Client: The target is a DUF6457 domain-containing protein from Actinomycetes.

Target sequence: MNTLDAWTTHVCHALDLDPGSLDRDLLLDLTKEVAHGVARPAAPLTAFLVGLAAGREGGGAQEVRAACEVVARLALEWSEQGLAR

Starting binder: SEEDDEDWLSNDEDDGGNWNPWDMKLLLLPMFLFGMAIKAAEQKKLSLKLLNAIERMGKLLKRMLEKIGAPQWLINFVERNIEFIREEKKKV

Structure prediction before any mutation:
């Protein structure tokens, strides 16, 4: 188990969260798109907001996926409005 | 709104330019979990032990953001959420 996996498991247990609900590749891909299309600091902010939104809905894998889809749509709309310059 | 929107829009090189994949990757998971933890604290009464753990997580995130030169508005955003946890601790 690498350091990131051990950290994830530790925090999920401390917070009584399902570690299996986290799709790290999906989160990473989404936040890379946000960093490129919006701004680099938007990536960690987006990760926080996805967690906040998913936590409101119970924190399951479906809730995480749904939050990621909303953000992906918002990032695309942001880029198409020319706000990313 | 304040000048936060302006800092966001001027982010091309002013965000420090030192963001690398490893720094960003290390931030993403803790930021995600912090968001989930903040929502949990908003929706239910958490033990003092758990609130302390969430506060420590927030302080770690703030320190990581400072180390990589993140914009002050993002550091302040994390700090405001740390303060929310501190207020929740007063209720326990």
């Amino acid at each position: 188990m690498n350091t990131l996996d051990a950290w994830t498991t530790h925090v999920c247990h401390a917070l009584d969260l399902d570690p299996g609900s986290l799709d790290r590749d999906l989160l990473l891909d989404l936040t890379k798109e946000v960093a490129h299309g919006v701004a680099r600091p938007a990536a960690p902010l987006t990760a926080f907001l996805v967690g906040l939104a998913a936590g409101r809905e119970g924190g399951g894998a479906q809730e995480v996926r749904a939050a990621c889809e909303v953000v992906a749509r918002l990032a695309l709309e942001w880029s198409e409005q020319g706000l990313a310059r | 709104s304040e000048e936060d929107d302006e800092d966001w829009l001027s982010n091309d090189e002013d965000d420090g330019g030192n963001w690398n994949p490893w720094d960003m990757k290390l931030l993403l998971l803790p930021m995600f979990l912090f968001g989930m933890a903040i929502k949990a604290a908003e929706q239910k009464k958490l033990s003092l032990k758990l609130l302390n753990a969430i506060e420590r997580m927030g302080k770690l995130l703030k320190r990581m953001l400072e180390k990589i030169g993140a914009p002050q508005w993002l550091i302040n955003f994390v700090e405001r959420n740390i303060e929310f946890i501190r207020e929740e601790k007063k209720k326990v």

Consultant: All structures and effects on binding here are computed predictions, not measurements.

Client: The first candidate changes binder Phe32 to Arg. What happens?

Consultant: It is expected to be a weaker binder. Phe32, in the binder's second helix, lies against target Leu22, Leu27, Ala47, Val50, Gly51 and Val64. With arginine, the binder cannot be placed reliably, probably because this nonpolar pocket offers nothing to balance a buried charge. The starting design remains the reference, the design each candidate is built on and compared with.

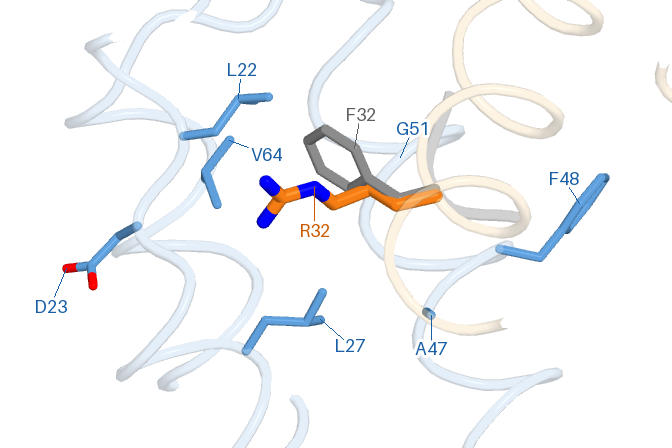
Binder Phe32 to Arg, with the old side chain gray, the new one orange, and target residues including Leu22, Leu27 and Val64 blue. These views use one predicted model apiece and draw its polar contacts as dashes; only those that persist from model to model count as bonds in the text.

Client: What about binder Asp15 to Glu?

Consultant: Predicted affinity is about the same. Asp15 sits in a loop against target Arg40, while the longer glutamate keeps the charge but finds no lasting partner. That contact seems to contribute little, and Asp15 stays.

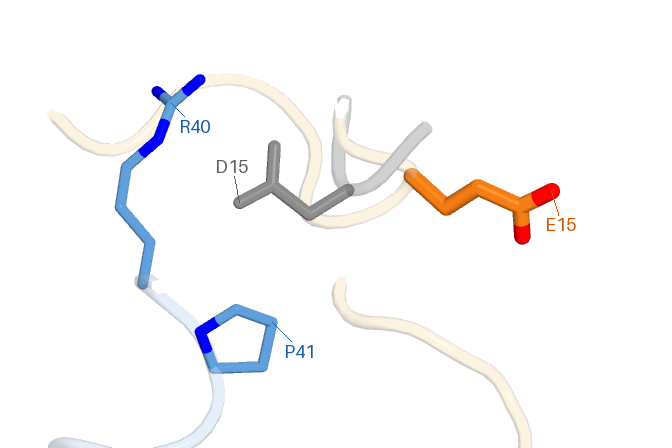
Binder Asp15 to Glu, beside target Arg40 and Pro41.

Client: And binder Trp8 to Met together with Ile54 to Asp?

Consultant: The pair comes out level in the prediction. Position 8, in the first helix, has no stable contact with either side chain. In the third helix, Ile54 only grazes target Leu15, and aspartate only grazes target Trp7 and Val11. A few contacts shift elsewhere, but both positions look peripheral here. Neither mutation is kept.

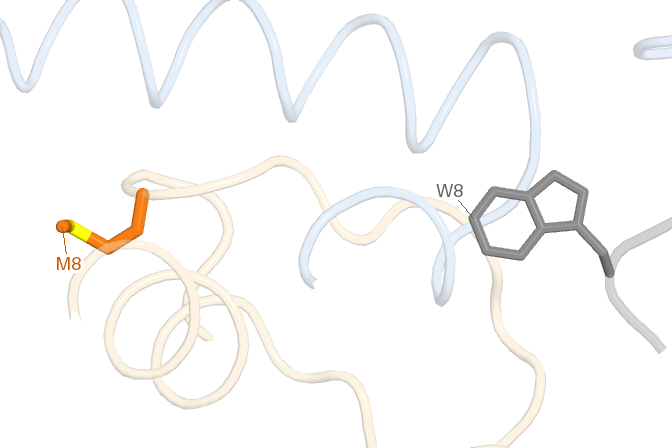
Binder Trp8 to Met, with the old binder overlaid on the new pose and no target residue near enough to draw.

Client: How does binder Gly35 to Leu fare?

Consultant: It comes out far behind in the prediction. Gly35, in the second helix, lightly touches target Phe48, Gly51 and Leu52, and with leucine no dependable binding arrangement emerges. The two helices probably approach too closely here to admit a bulky side chain, so glycine stays.

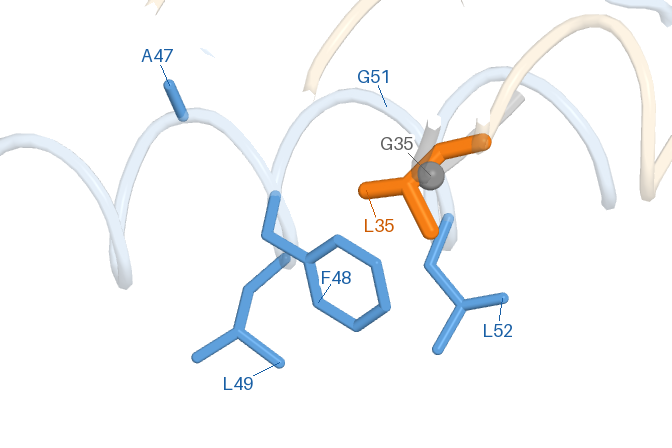
Binder Gly35 to Leu, facing target Phe48, Gly51 and Leu52.

Client: What does binder Ala40 to Arg do?

Consultant: Predicted affinity is higher. Alanine at this second-helix position makes no persistent contact, whereas arginine rests against target Leu17 and hydrogen-bonds to the backbone of target Gly58. Its reach likely helps, with a hydrocarbon stem for packing and a tip that donates hydrogen bonds. This candidate becomes the reference.

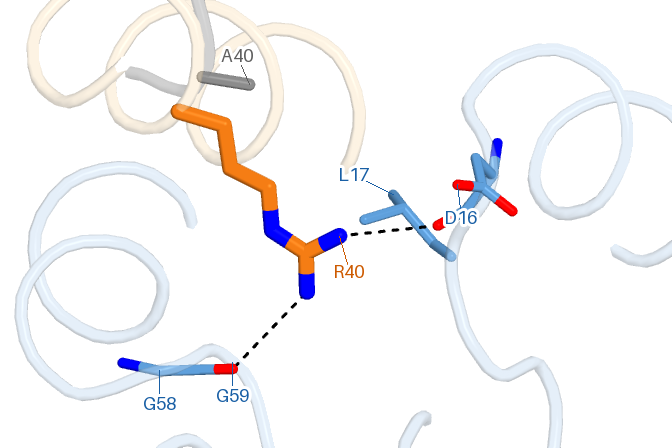
Binder Ala40 to Arg, near target Asp16, Leu17, Gly58 and Gly59.

Client: Next is binder Leu50 to Met.

Consultant: It ties with the reference in silico. Both side chains lean on target Leu15 from the third helix, so one nonpolar residue apparently stands in for the other. The mutation is not carried forward.

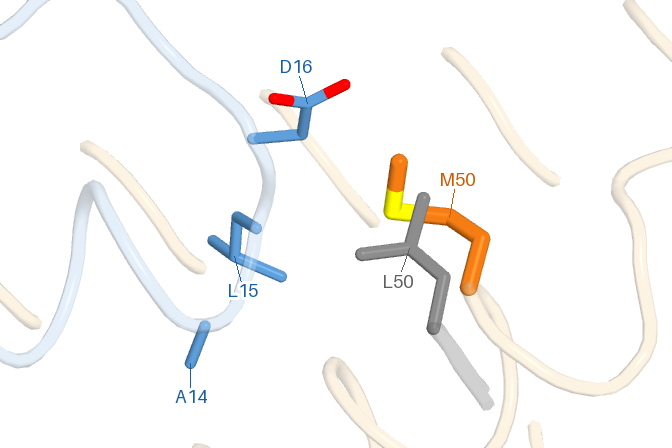
Binder Leu50 to Met, beside target Ala14, Leu15 and Asp16.

Client: And binder Leu50 to Ala?

Consultant: Predicted affinity is again essentially unchanged. Alanine gives up most of the contact with target Leu15, which suggests that packing from this position matters little. The reference keeps leucine.

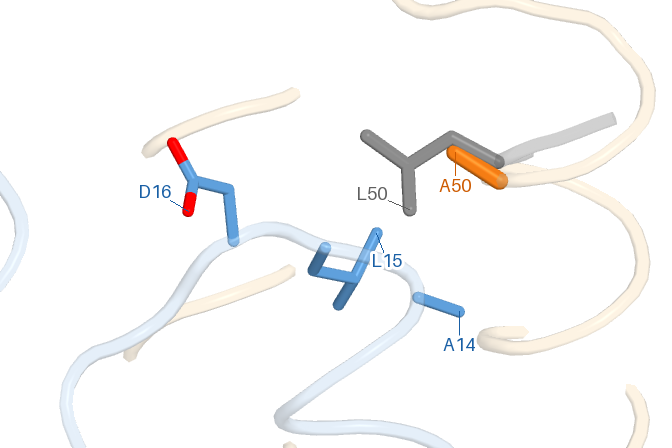
Binder Leu50 to Ala, beside target Ala14, Leu15 and Asp16.

Client: What comes of binder Leu33 to Tyr?

Consultant: This candidate is expected to be a much stronger binder. In the reference, Leu33 touches target Val11 and Cys12 from the second helix. Tyrosine keeps both and adds target Thr8, Leu17 and Leu22. The broad ring plausibly fills a hollow between the target's helix and the following loop that leucine leaves partly empty. The backbone of binder Leu26 also gains a hydrogen bond to target Trp7. Tyr33 joins the reference.

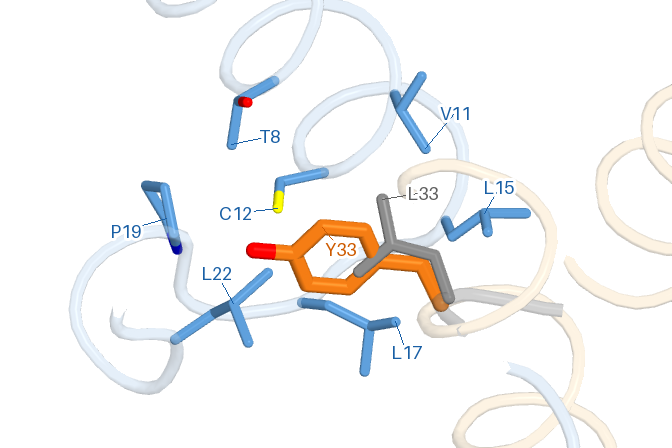
Binder Leu33 to Tyr, among target Thr8, Val11, Cys12, Leu17 and Leu22.

Client: Suppose we combine binder Leu28 to Val with Lys39 to Ala.

Consultant: That outperforms the reference in silico. Both sit in the second helix. Valine keeps target Thr31 and Ala47, adds target Leu27, and lets go of target Leu28, Ala43 and Pro44. Alanine touches target Leu52, Gly55 and Arg56 just as lysine does, while binder Glu42 gains a salt bridge to that arginine. Removing a positive charge beside target Arg56 may help, but neither mutation appears alone, so the credit cannot be assigned. Both are carried forward.

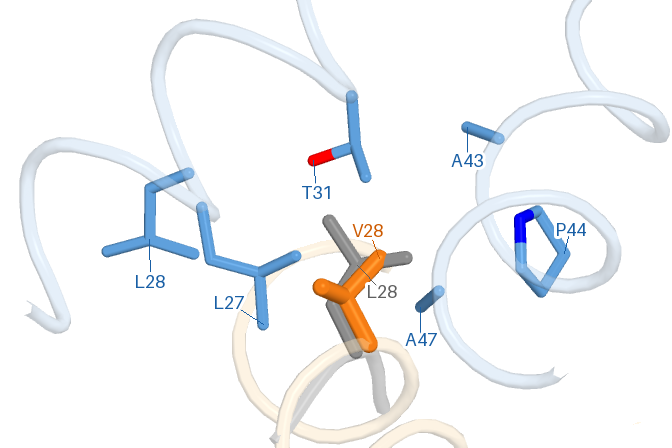
Binder Leu28 to Val, near target Leu27, Leu28, Thr31 and Ala47.

Client: How about binder Met31 to Arg?

Consultant: Predicted affinity is far lower. Met31, in the second helix, nestles against target Pro44 and Phe48. Arginine still reaches both and adds target Ala47, but binder Met24 and Leu27 lose contacts nearby. The likely problem is the cost of drawing a charged group out of water onto a nonpolar surface, however well it reaches. Methionine stays.

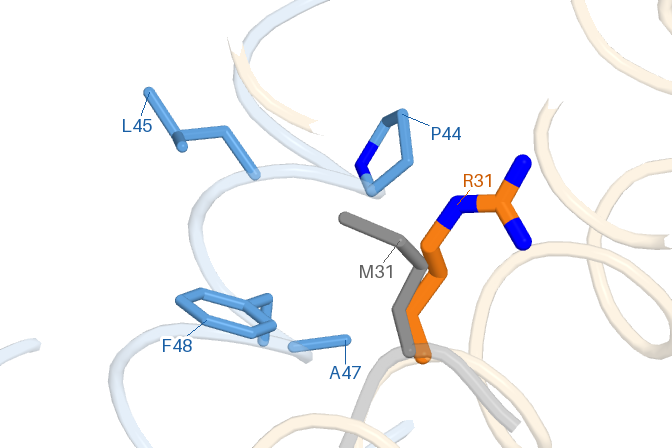
Binder Met31 to Arg, against target Pro44, Leu45, Ala47 and Phe48.

Client: What about binder Trp19 to Lys plus Phe32 to Leu?

Consultant: The pair underperforms by a wide margin in silico. Trp19 covers target Arg40, Pro41 and Pro44 from a loop, and lysine holds none of them. Leucine at 32 retains target Leu27, Ala47 and Gly51 but misses Leu22, Val50 and Val64, apparently underfilling the pocket. Losing either aromatic side chain, or both, could explain the drop. Neither mutation is kept.

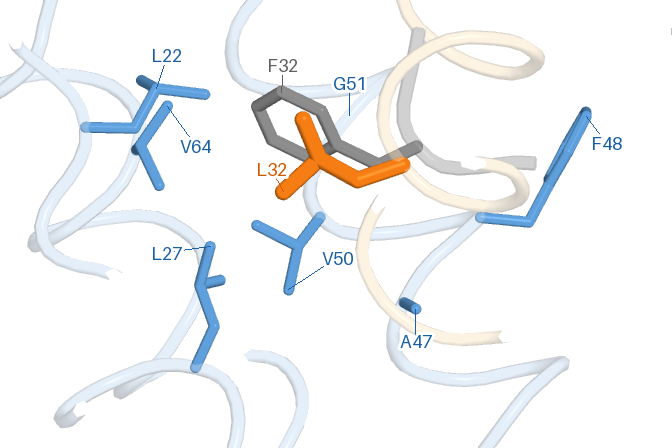
Binder Phe32 to Leu, among target Leu22, Leu27, Ala47, Val50 and Val64.

Client: How does binder Asp15 to Glu do on the current reference?

Consultant: It comes out about even in the prediction. Here Asp15 forms a salt bridge with target Arg40, which glutamate loses. Binder Asp7 gains one with target Lys32 and might compensate, or such pairings may simply be worth little in water. The reference is unchanged.

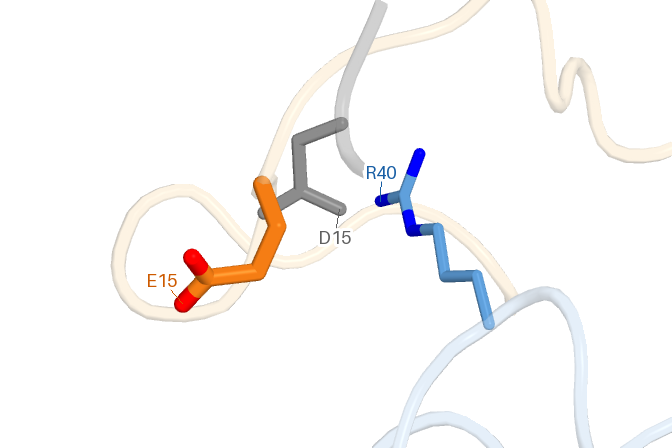
Binder Asp15 to Glu, beside target Arg40.

Client: And binder Pro30 to Gly?

Consultant: It comes out ahead in the prediction. Proline sits against target Trp7 and Val11, while glycine merely brushes Trp7, so its own contacts do not explain the gain. However, binder Val28 picks up target Leu28, and binder Leu29 picks up target Trp7. Removing a rigid proline from the second helix may let these neighbors settle. This is the new reference.

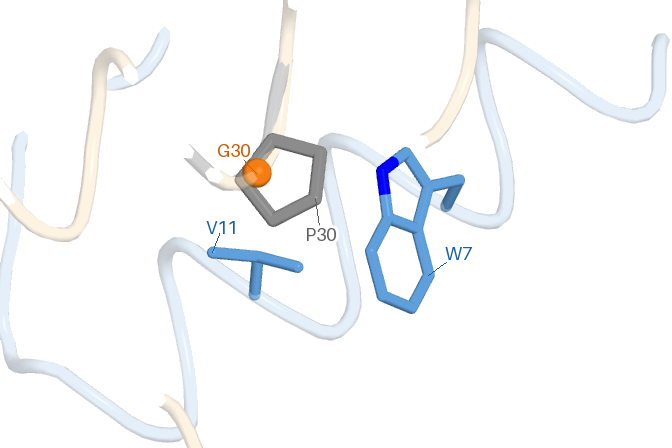
Binder Pro30 to Gly, near target Trp7 and Val11.

Client: What happens with binder Trp8 to Glu?

Consultant: Predicted affinity hardly moves. In this reference, Trp8 lies across target Leu28, Thr31 and Lys32, and glutamate maintains none of those contacts. The patch appears dispensable, but the mutation offers no advantage and is left out.

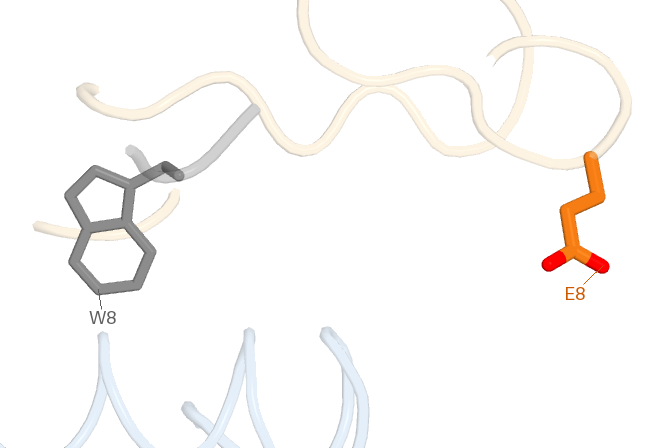
Binder Trp8 to Glu, with the old binder overlaid on the new pose and no target residue near enough to draw.

Client: What about its neighbor, binder Leu9 to Asp?

Consultant: It is expected to bind about equally well. Leu9 only skims target Arg40, so there is probably little to lose, and aspartate forms no stable pairing despite its complementary charge. Leucine stays.

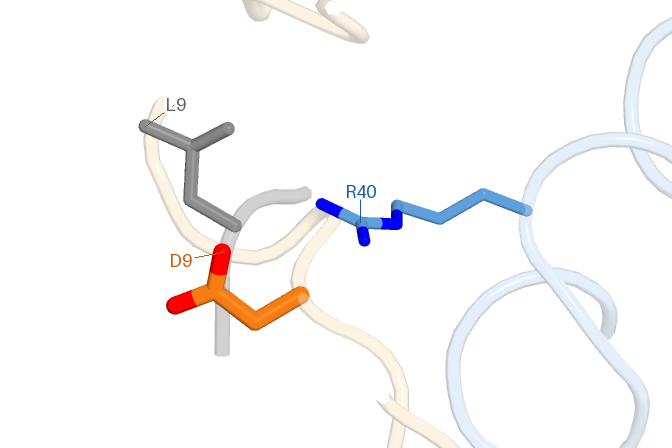
Binder Leu9 to Asp, near target Arg40.

Client: And binder Trp8 to Val?

Consultant: That matches the reference in silico and is not adopted. Valine also gives up the contacts with target Leu28, Thr31 and Lys32. With methionine, glutamate and valine all tolerated, position 8 seems to carry little of the interface.

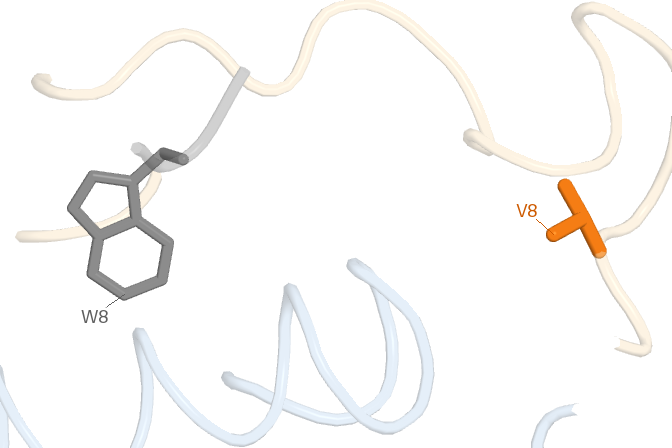
Binder Trp8 to Val, with the old binder superimposed on the new pose and no target residue close enough to show.

Client: How do binder Leu50 to Lys and Trp73 to Tyr fare together?

Consultant: Predicted affinity stays roughly where it is. Leu50 touches target Leu15 and Asp16, while lysine leaves the former and makes a salt bridge with the latter. In the fourth helix, Trp73 rests on target Pro41 and Leu45, whereas tyrosine only just reaches Pro41. A gain may offset a loss, or both may be minor. Neither is kept.

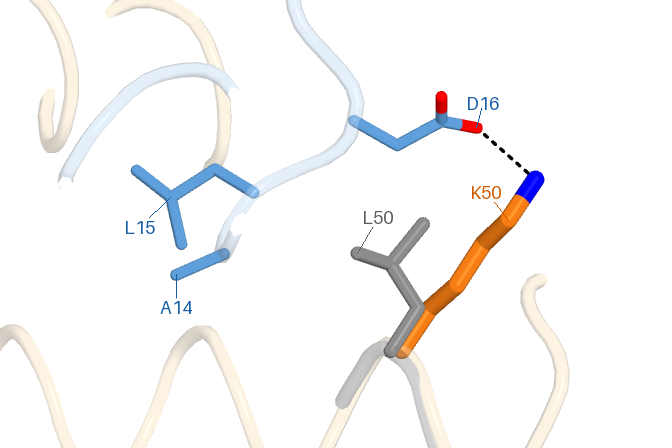
Binder Leu50 to Lys, beside target Ala14, Leu15 and Asp16.

Client: What does binder Ser10 to Ala do?

Consultant: The prediction puts it level with the reference. Ser10, in the first helix, hydrogen-bonds to target His36, and alanine, lacking the hydroxyl, keeps only a faint touch. Water can probably replace that bond at little cost. Serine stays.

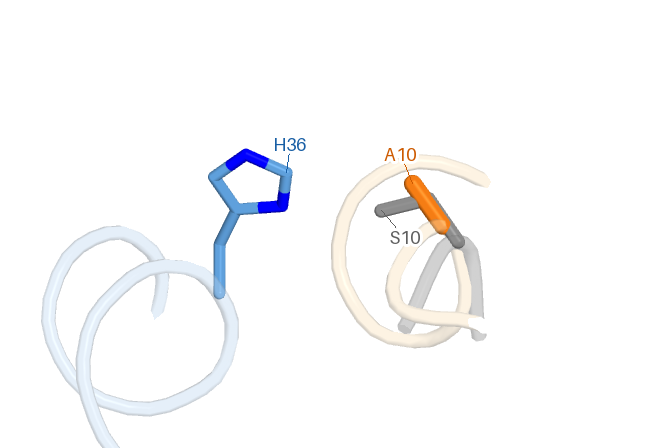
Binder Ser10 to Ala, beside target His36.

Client: And binder Ile38 to Thr?

Consultant: It is expected to be a comparable binder. Both side chains meet target Phe48 and Leu52 from the second helix. Threonine branches like isoleucine and has a methyl group, which may preserve enough of the fit. The reference stands.

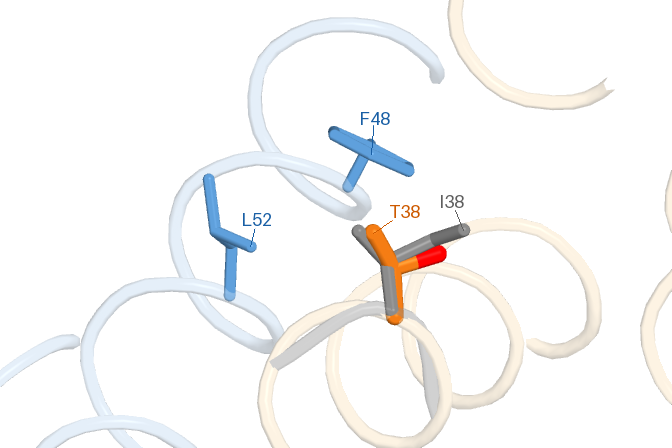
Binder Ile38 to Thr, against target Phe48 and Leu52.

Client: Which design is best overall?

Consultant: The one carrying binder Ala40 to Arg, Leu33 to Tyr, Leu28 to Val, Lys39 to Ala and Pro30 to Gly. Its predicted affinity is far higher than the starting design's, and its interface is modelled with confidence.

Final binder: SEEDDEDWLSNDEDDGGNWNPWDMKLLVLGMFYFGMAIARAEQKKLSLKLLNAIERMGKLLKRMLEKIGAPQWLINFVERNIEFIREEKKKV

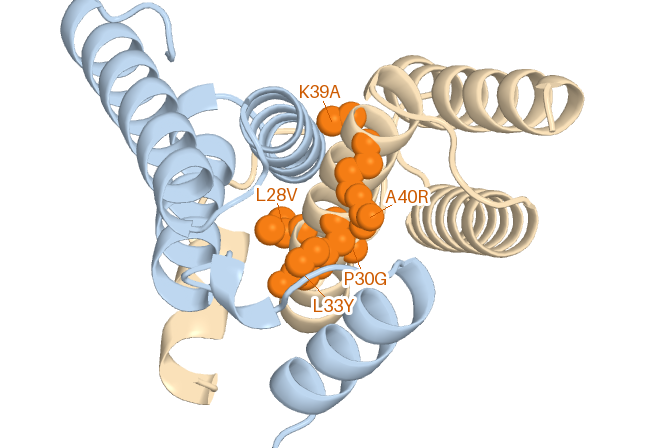
The final complex, with the target pale blue, the binder pale orange, and side chains that differ from the start as orange spheres.

Client: So what does this target want from a binder?

Consultant: The predictions favor a closely fitted, largely nonpolar second helix. Binder Phe32 suits the pocket around target Leu27, Val50 and Val64, and binder Tyr33 spans target Val11, Leu17 and Leu22. Against target Phe48, they prefer uncharged methionine at binder position 31 and tiny glycine at 35. Glycine also beats proline at 30, and valine at 28 with alanine at 39 is favored as a pair.

Farther along, the predictions favor a long polar side chain: binder Arg40, which in the final model lies on target Leu17 and forms a salt bridge with target Asp16. Binder Trp19 is prudent to keep, though its contribution is never isolated. Binder positions 8, 9, 10, 15, 38 and 50 tolerate the substitutions tried, even where contacts vanish.

The changes to avoid, by these predictions, are arginine at binder position 31 or 32, bulk at 35, and giving up the aromatic rings at 19 and 32 together.